# An antibody Fv against citrate lyase acyl carrier protein

The starting design is an antibody Fv that sits across several strands and adjoining loops of its target, the citrate lyase acyl carrier protein of Pectobacterium carotovorum subsp. carotovorum. All structures and binding changes here are computed predictions, not measurements.

Target sequence: MKIVKESLAGTFESSDLLVKVAPADGKLTVVINSEVMKQFGHQIKQVVNETLAALGVQEGTIIVDDKGALDCVIRARVQSAVLRATDGQQIEWETL

Starting design: VH: QVQLVQSGAEVKKPGASVKVSCKASGYTFTSAYINWVRQAPGQGLEWMGDILPQVGYTQYDKKFQGRVTMTRDTSISTAYMELSRLRSDDTAVYYCARDSGPFFYAYGMAVWGQGTTVTVSS VL: DIQMTQSPSFLSASVGDRVTITCRASQGIDYALAWYQQKPEKAPKRLIYAAKILESGVPSRFSGSGSGTEFTLTISSLQPEDFATYYCQQSFSMTYTFGQGTKLEIK

Backbone model:
Amino acid sequence: MKIVKESLAGTFESSDLLVKVAPADGKLTVVINSEVMKQFGHQIKQVVNETLAALGVQEGTIIVDDKGALDCVIRARVQSAVLRATDGQQIEWETL
Amino acid sequence: QVQLVQSGAEVKKPGASVKVSCKASGYTFTSAYINWVRQAPGQGLEWMGDILPQVGYTQYDKKFQGRVTMTRDTSISTAYMELSRLRSDDTAVYYCARDSGPFFYAYGMAVWGQGTTVTVSS
Amino acid sequence: DIQMTQSPSFLSASVGDRVTITCRASQGIDYALAWYQQKPEKAPKRLIYAAKILESGVPSRFSGSGSGTEFTLTISSLQPEDFATYYCQQSFSMTYTFGQGTKLEIK
Repeated sequence: MKIVKESLAGTFESSDLLVKVAPADGKLTVVINSEVMKQFGHQIKQVVNETLAALGVQEGTIIVDDKGALDCVIRARVQSAVLRATDGQQIEWETL
Repeated sequence: QVQLVQSGAEVKKPGASVKVSCKASGYTFTSAYINWVRQAPGQGLEWMGDILPQVGYTQYDKKFQGRVTMTRDTSISTAYMELSRLRSDDTAVYYCARDSGPFFYAYGMAVWGQGTTVTVSS
Repeated sequence: DIQMTQSPSFLSASVGDRVTITCRASQGIDYALAWYQQKPEKAPKRLIYAAKILESGVPSRFSGSGSGTEFTLTISSLQPEDFATYYCQQSFSMTYTFGQGTKLEIK
């Protein structure tokens, strides 16, 4: 999938996160800010990167602000932000 | 109490640079974005950019890209904004402002510094 | 960039009036909008965030509404201390933008 516009998903509540995405040509930048960064920063980055790979995202800027979300919530918010940032693309259901 | 205290007023000549400091207290400095906003005399608010102190990640408004540098020193809980190649239309009050909570800026800027007047005169 | 357009740019009203200020975004920004009050020679003060959530300590005569592209700030009964300039600001984008401001004068 290609990020073609800005989008936002999630909330600033405990056990949730906010995800912002924006277009960026030729570069994938993932910025993680987390309440639990020291303990779980590697795991959060891994979940975000795995989710982006599953969606086929190769370029863009993704900012994640996490307030202790479970891995499944992180996946859902990243998926929502990316899907909202598509330009009416057909979704390949077999790859999701 | 959460507080942002900025450095004092500055007078500069065209072509110089200015570096404004913003010292934070009363919260975990590394976890909240610091924004920089300016206001020319009689004009509206203009967002310049932000920095995430935890990692030093910056975002700049395109108007200032190439002239502005935002940094921080986490050991003294201080953010900095440097604007280079100053012009007379850079005369303004410069504010630092922290986002709503310690971890996200989607809700705007909850805490503001007192402002720093920068005058650029020929 | 997301452009934020306020109307009116200037408003004169009497104490006790209902005042409405509008803010239009050049694209959908969901609820990612804040309203600020600024008095002369003071830093701005956030009144409302997430389009409609009132900041603690802000009088209940202030309210916000809207989503998507159209937003309003309402003062239900104008008081003398409400003389100020009001700004909207989008936080949907990675780069924020402010509206041009609405100067409210009390007759």

Numbering is sequential along each chain. Binder residues are marked VH or VL, and all others belong to the target.

CDR-L3 lies against target E6–L8 and K20–A22, with backbone hydrogen bonds from VL S91, VL S93 and VL M94. CDR-H2 covers V31, N33 and M37, while the aromatic side chains of CDR-H3 reach F12, K20, S34 and E35. Each variant is built on and compared with the best design so far, called the template.

## CDR-H2 and the light-chain contacts

What does VH Q54R+Y57F do in CDR-H2?

It is predicted to improve binding. VH R54 keeps the glutamine's packing against M37 and adds a hydrogen bond to the I32 backbone. VH F57 contacts T29 and I63 as well as V31, which suggests that this largely nonpolar patch suits a ring without a hydroxyl. CDR-H3 gains contacts too. Neither substitution can take sole credit, and both enter the template.

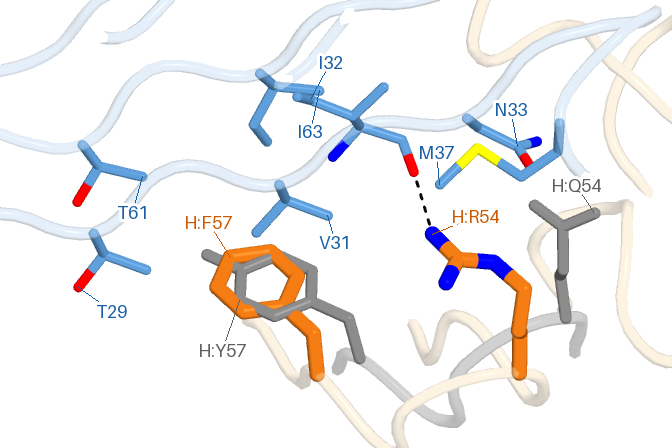
VH Q54R+Y57F near target V31, I32, M37 and I63, with old side chains gray, new ones orange and target residues blue. Here and below, any dashes link polar atoms that lie close in one sampled model; the discussion ignores those that don't recur across predictions.

How does VH R54Q + VL M94L fare?

This variant is inferior by the score. The restored glutamine loses the I32 hydrogen bond and only grazes M37, and VH S31 no longer bonds to N33. In CDR-L3, leucine keeps all the methionine's contacts except V21. The reversion looks the likelier cause, though it is not isolated.

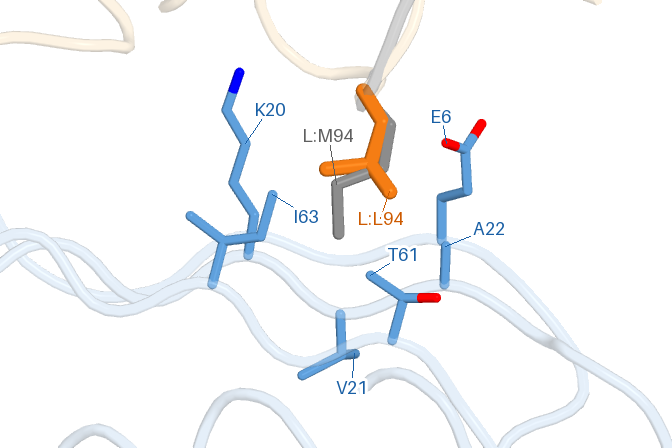
VL M94L among target E6, K20, V21, A22, T61 and I63.

What follows from VL Y49I+F92R?

The pair is predicted to impair binding severely. In the template, framework residue VL Y49 rests on F12, and VL F92 lies along E6, S7 and L8. The variant cannot be placed reliably on the target, so the loss of two aromatic contacts is only a plausible explanation.

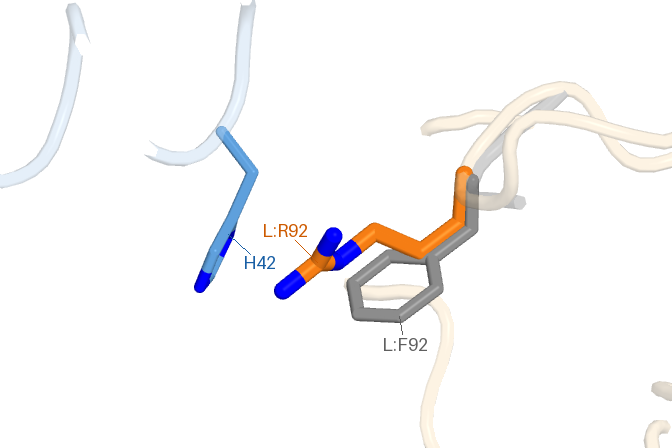
VL F92R near target H42, with the template overlaid on the variant's pose.

## CDR-H3 and its surroundings

What is the effect of VH P102R+F104H + VL F92W?

The score hardly moves, and the template stays. Where proline has no steady contact, VH R102 forms a salt bridge with E35 but also approaches the positive K67, so the effects may cancel. VH H104 keeps F12 while giving up D65 and K67. VL W92 covers the same residues as phenylalanine.

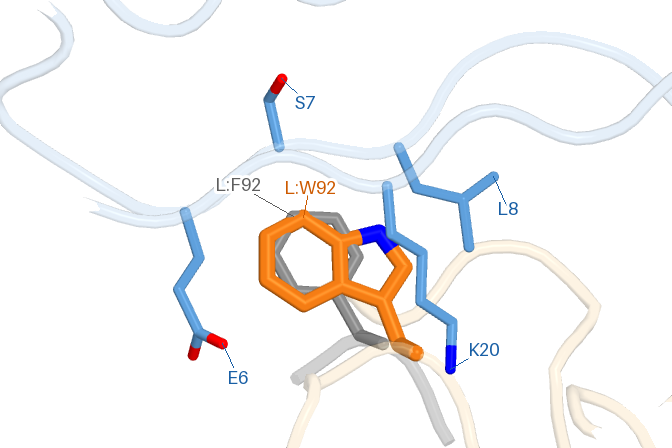
VL F92W beside target E6, S7, L8 and K20.

What happens with VH Y105G?

It is slightly superior by the score and is carried forward. Tyrosine packs against K20, I63 and D65 and makes a backbone hydrogen bond to D65, whereas glycine merely brushes F12 and D65. These contacts do not explain the gain, although glycine may let the loop settle with less strain.

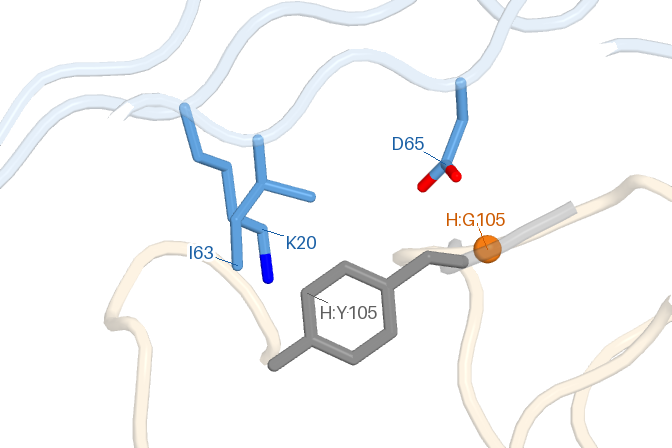
VH Y105G beside target K20, I63 and D65.

And VH F103L?

Predicted binding is about the same, so the substitution is not kept. Phenylalanine lies against S34 and E35, while leucine turns to F12 and D65, and VH P102 takes over the E35 contact. The loop seems able to trade one set of contacts for another.

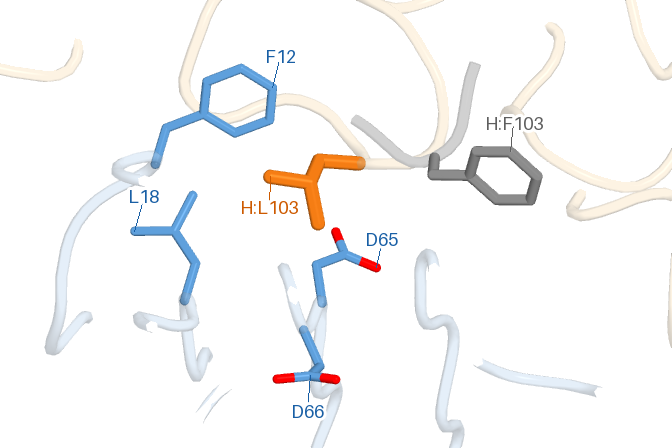
VH F103L near target F12, L18, D65 and D66, with the template overlaid on the variant's pose.

## Target N33 and the E6–L8 stretch

How does VH R54L + VL F92K compare?

It is far inferior by the score, and no dependable pose emerges. A leucine side chain cannot replace the arginine's hydrogen bond to I32, and lysine puts a flexible, charged chain where a ring covers E6–L8. Either change could be responsible.

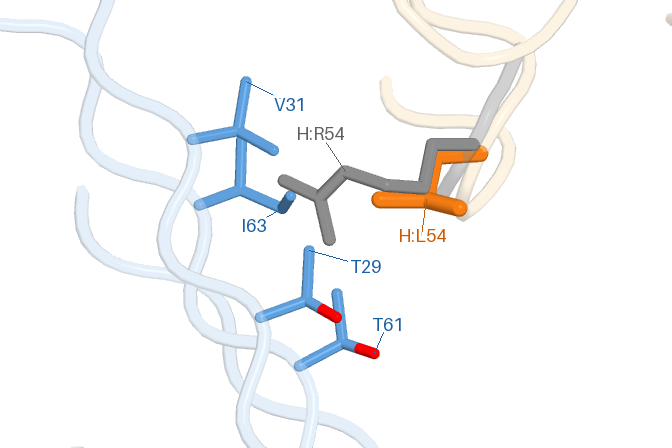
VH R54L near target T29, V31, T61 and I63, with the template overlaid on the variant's pose.

What comes of VH L52V + VL A32S+Y96L?

These substitutions are predicted to impair binding greatly. The shorter valine loses the leucine's packing on N33, VH S31 loses its bond to that residue, and VH R54 leaves I32 and M37 for N33. The two VL positions only skim L8 and K20, before and after. Disruption around N33 may be the cause, but the VL changes could also alter how the loops are supported.

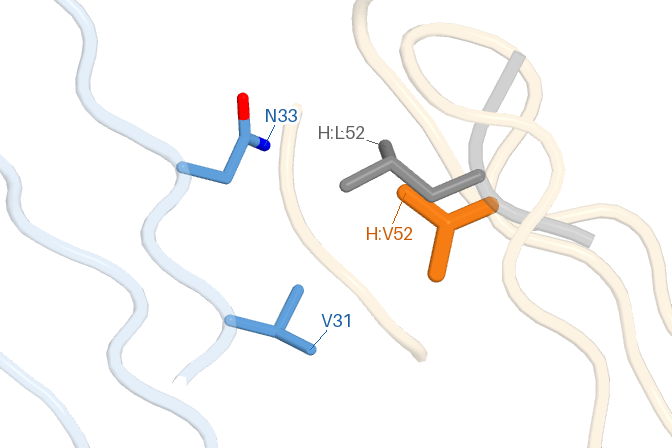
VH L52V beside target V31 and N33.

What does VL F92W do alone?

By the score it is inferior. Tryptophan still covers E6, S7 and L8, but VL Y31 loses a hydrogen bond to the G10 backbone, and VH A106 replaces VH Y107 against L18. The larger ring may shift its neighbours without adding useful packing.

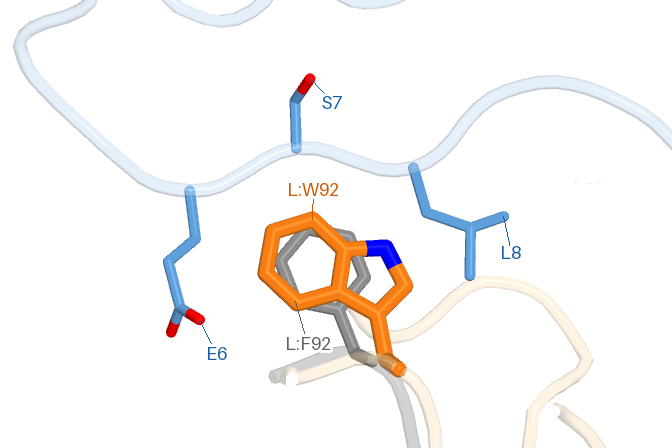
VL F92W against target E6, S7 and L8.

## CDR-H3 together with CDR-L3

Where does VH F104V + VL M94I stand?

It is roughly level with the template, which is retained. Valine keeps the phenylalanine's contact with F12 but not K67. Isoleucine preserves the backbone bond to E6 and all the methionine's packing except V21. Both positions appear to accept other hydrophobic shapes, even with a few contacts lost elsewhere.

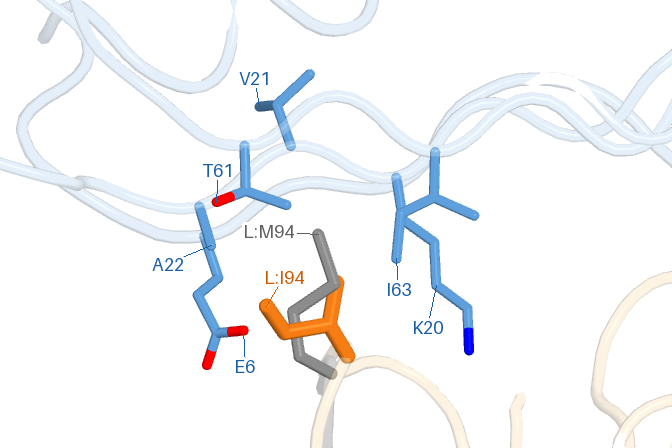
VL M94I among target E6, K20, V21, A22, T61 and I63.

What about VH F103Y+A106P + VL M94L?

The combination is predicted to impair binding. VH Y103 sits against F12 and K67 instead of S34 and E35. Proline packs against F12, L18 and K20 where alanine makes only light contact, and VL L94 again gives up V21. The added packing leaves the decline unexplained; proline's rigid backbone or the new hydroxyl may carry a cost.

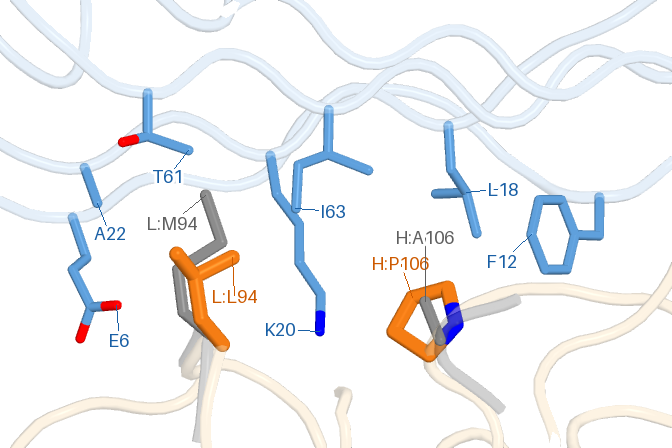
VH A106P and VL M94L with target F12, L18, K20, A22 and I63.

How does VH S31D+A106S + VL F92W turn out?

No clear change in binding is predicted, and nothing is kept. In CDR-H1, VH D31 retains the bond to N33, as expected for a backbone contact. VH S106 gains a hydrogen bond to K20 and VH Y33 one to D65, while VH R54 exchanges I32 and M37 for N33. Since VL F92W alone is inferior, the VH substitutions may together offset it.

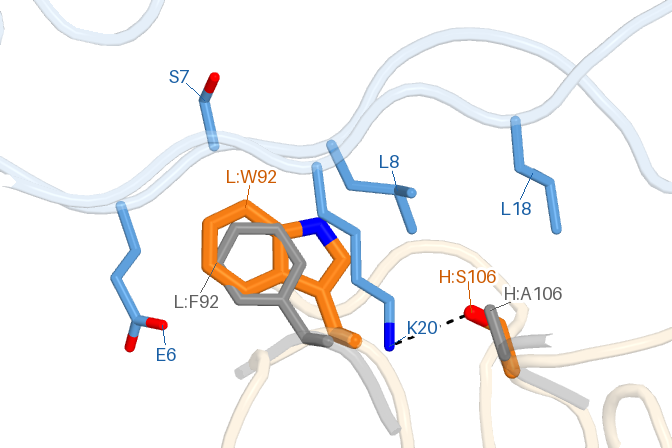
VH A106S and VL F92W with target E6, S7, L8, L18 and K20.

## Along the target's strands

What does VH R54N + VL M94N bring?

It is much inferior by the score, with no trustworthy placement on the target. Asparagine may be too short to reach I32 and M37 as arginine does. It is also a polar replacement for a methionine that lies among K20, V21, A22, T61 and I63, a site that probably prefers a nonpolar group.

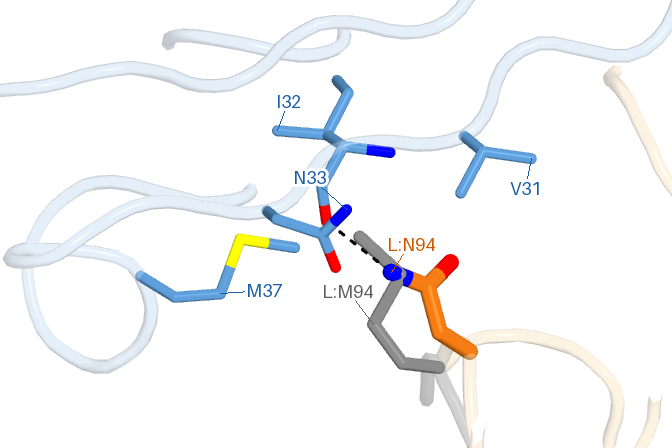
VL M94N with target V31, I32, N33 and M37, the template overlaid on the variant's pose.

How does VL F92Y fare?

Tyrosine here is predicted to impair binding. The ring keeps S7 and L8 but loses E6, and VH R54 comes off M37, although CDR-H3 gains some contacts. As the only addition is a hydroxyl, the fit at this position appears sensitive to small changes.

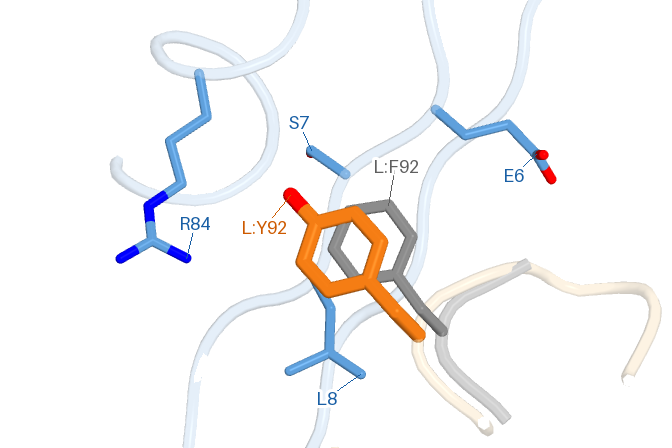
VL F92Y near target E6, S7, L8 and R84.

And its neighbour, VL S93K?

This variant is far inferior by the score. Serine hydrogen-bonds to E6 and makes a backbone bond to K20, whereas lysine yields no reliable pose. Although lysine could in principle pair with E6, its length and its charge near K20 probably disturb this close fit.

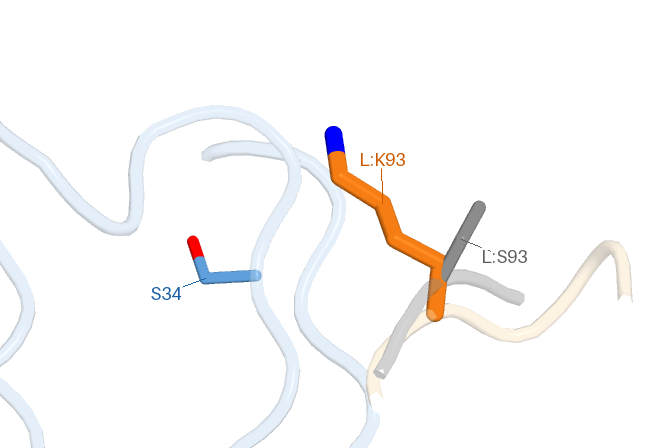
VL S93K with target S34, the template overlaid on the variant's pose.

What does VH F57M change?

It is predicted to impair binding. Methionine touches V31 and I63 just as phenylalanine does, while VL Y31 loses its bond to G10 and other bonds form elsewhere. The contacts give no clear cause, but a flat, rigid ring may cover the strand surface better than a flexible chain.

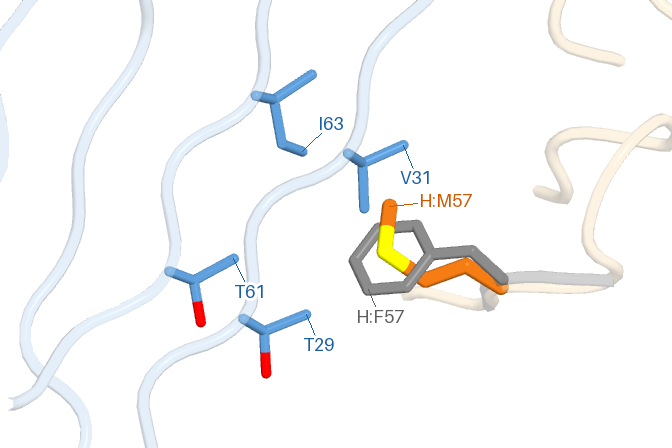
VH F57M over target T29, V31, T61 and I63.

## Around target F12, L18 and K20

What results from VH Y107L + VL D30Q?

The score is essentially unchanged, as is the template. Leucine keeps the tyrosine's packing on F12 and L18 but loses its hydrogen bond to the F12 backbone. In CDR-L1, glutamine bonds to the backbone of L8, a residue the aspartate only grazes. Loss and gain may balance.

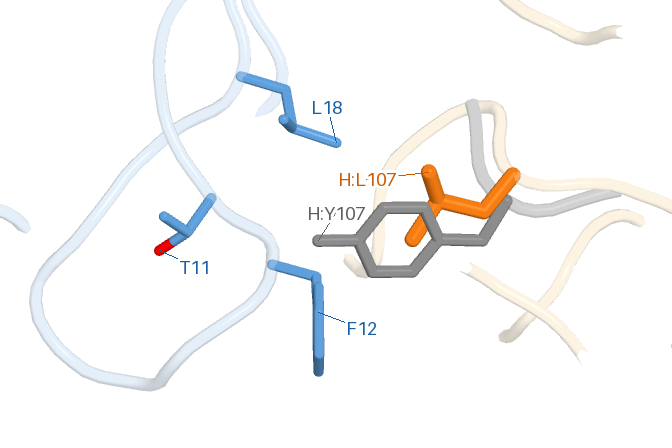
VH Y107L beside target T11, F12 and L18.

How does VH L52H+G105K + VL F92R compare?

It is predicted to impair binding sharply, and its pose is too uncertain to interpret. The substitutions replace the leucine on N33, add a long cation near F12 and D65, and remove the ring along E6–L8. None is isolated, although every variant with a positive residue at VL 92 fares similarly.

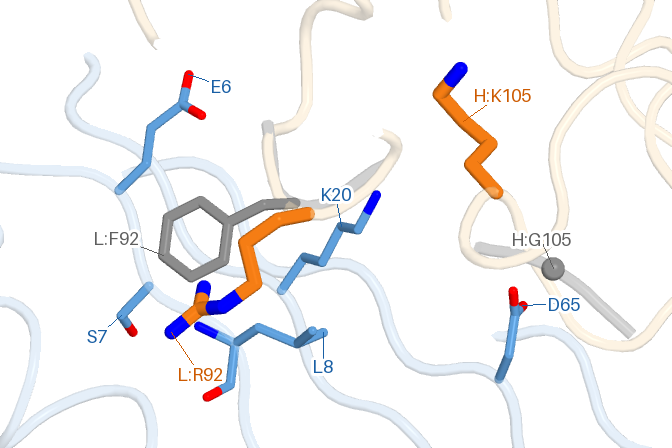
VH G105K and VL F92R with target E6, S7, L8, K20 and D65.

What is the effect of VH F104H+A106S + VL M94L?

The variant is slightly superior by the score and becomes the template. Histidine touches F12 and K67 more lightly than phenylalanine does, and serine, like alanine, only skims L18, K20 and D65. Leucine keeps the backbone bond to E6 and the methionine's packing apart from V21. The contacts do not account for the small gain, which belongs to the three substitutions together.

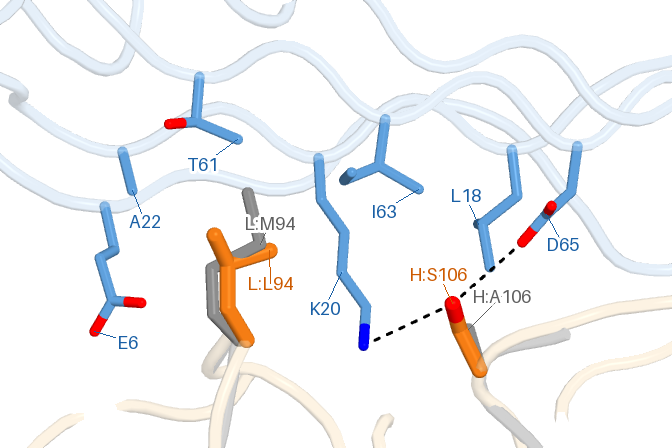
VH A106S and VL M94L with target E6, L18, K20, A22, I63 and D65.

## The whole interface

The best design carries VH Q54R+Y57F+F104H+Y105G+A106S + VL M94L. It is far superior to the starting design by the score, and its interface is predicted with moderate confidence.

Final design: VH: QVQLVQSGAEVKKPGASVKVSCKASGYTFTSAYINWVRQAPGQGLEWMGDILPRVGFTQYDKKFQGRVTMTRDTSISTAYMELSRLRSDDTAVYYCARDSGPFHGSYGMAVWGQGTTVTVSS VL: DIQMTQSPSFLSASVGDRVTITCRASQGIDYALAWYQQKPEKAPKRLIYAAKILESGVPSRFSGSGSGTEFTLTISSLQPEDFATYYCQQSFSLTYTFGQGTKLEIK

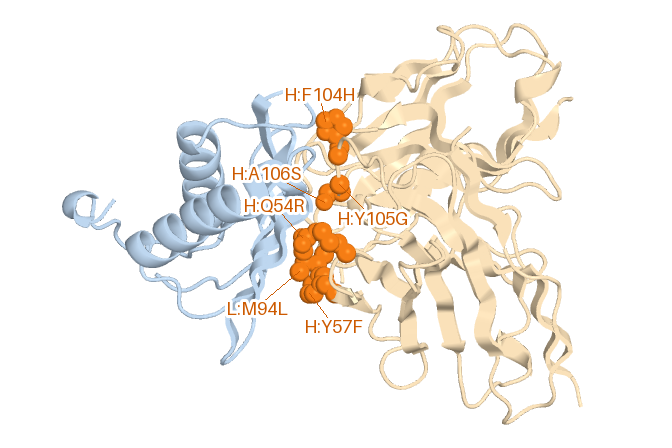
The final complex, with the target pale blue, the binder pale orange and side chains that differ from the start as orange spheres.

What does this target want from a binder?

The predictions favor a CDR-L3 hydrogen-bonded to target E6 and K20, with phenylalanine at VL 92, a small serine at VL 93 and an aliphatic side chain such as leucine at VL 94. In CDR-H2 they favor leucine at VH 52 against N33, arginine at VH 54 reaching I32 and M37, and phenylalanine at VH 57 over V31 and I63. Target F12 is covered by VL Y49 and a hydrophobic side chain at VH 107. The middle of CDR-H3 is more tolerant, with a slight preference for glycine over tyrosine at VH 105.

Single substitutions argue against lysine at VL 93, tryptophan or tyrosine at VL 92, and methionine at VH 57. Less certainly, because the evidence comes from combined changes, the predictions also disfavor a positive charge at VL 92, a polar residue at VL 94, and replacing VH L52 or VH R54. Extra contacts alone are a poor guide to better predicted binding.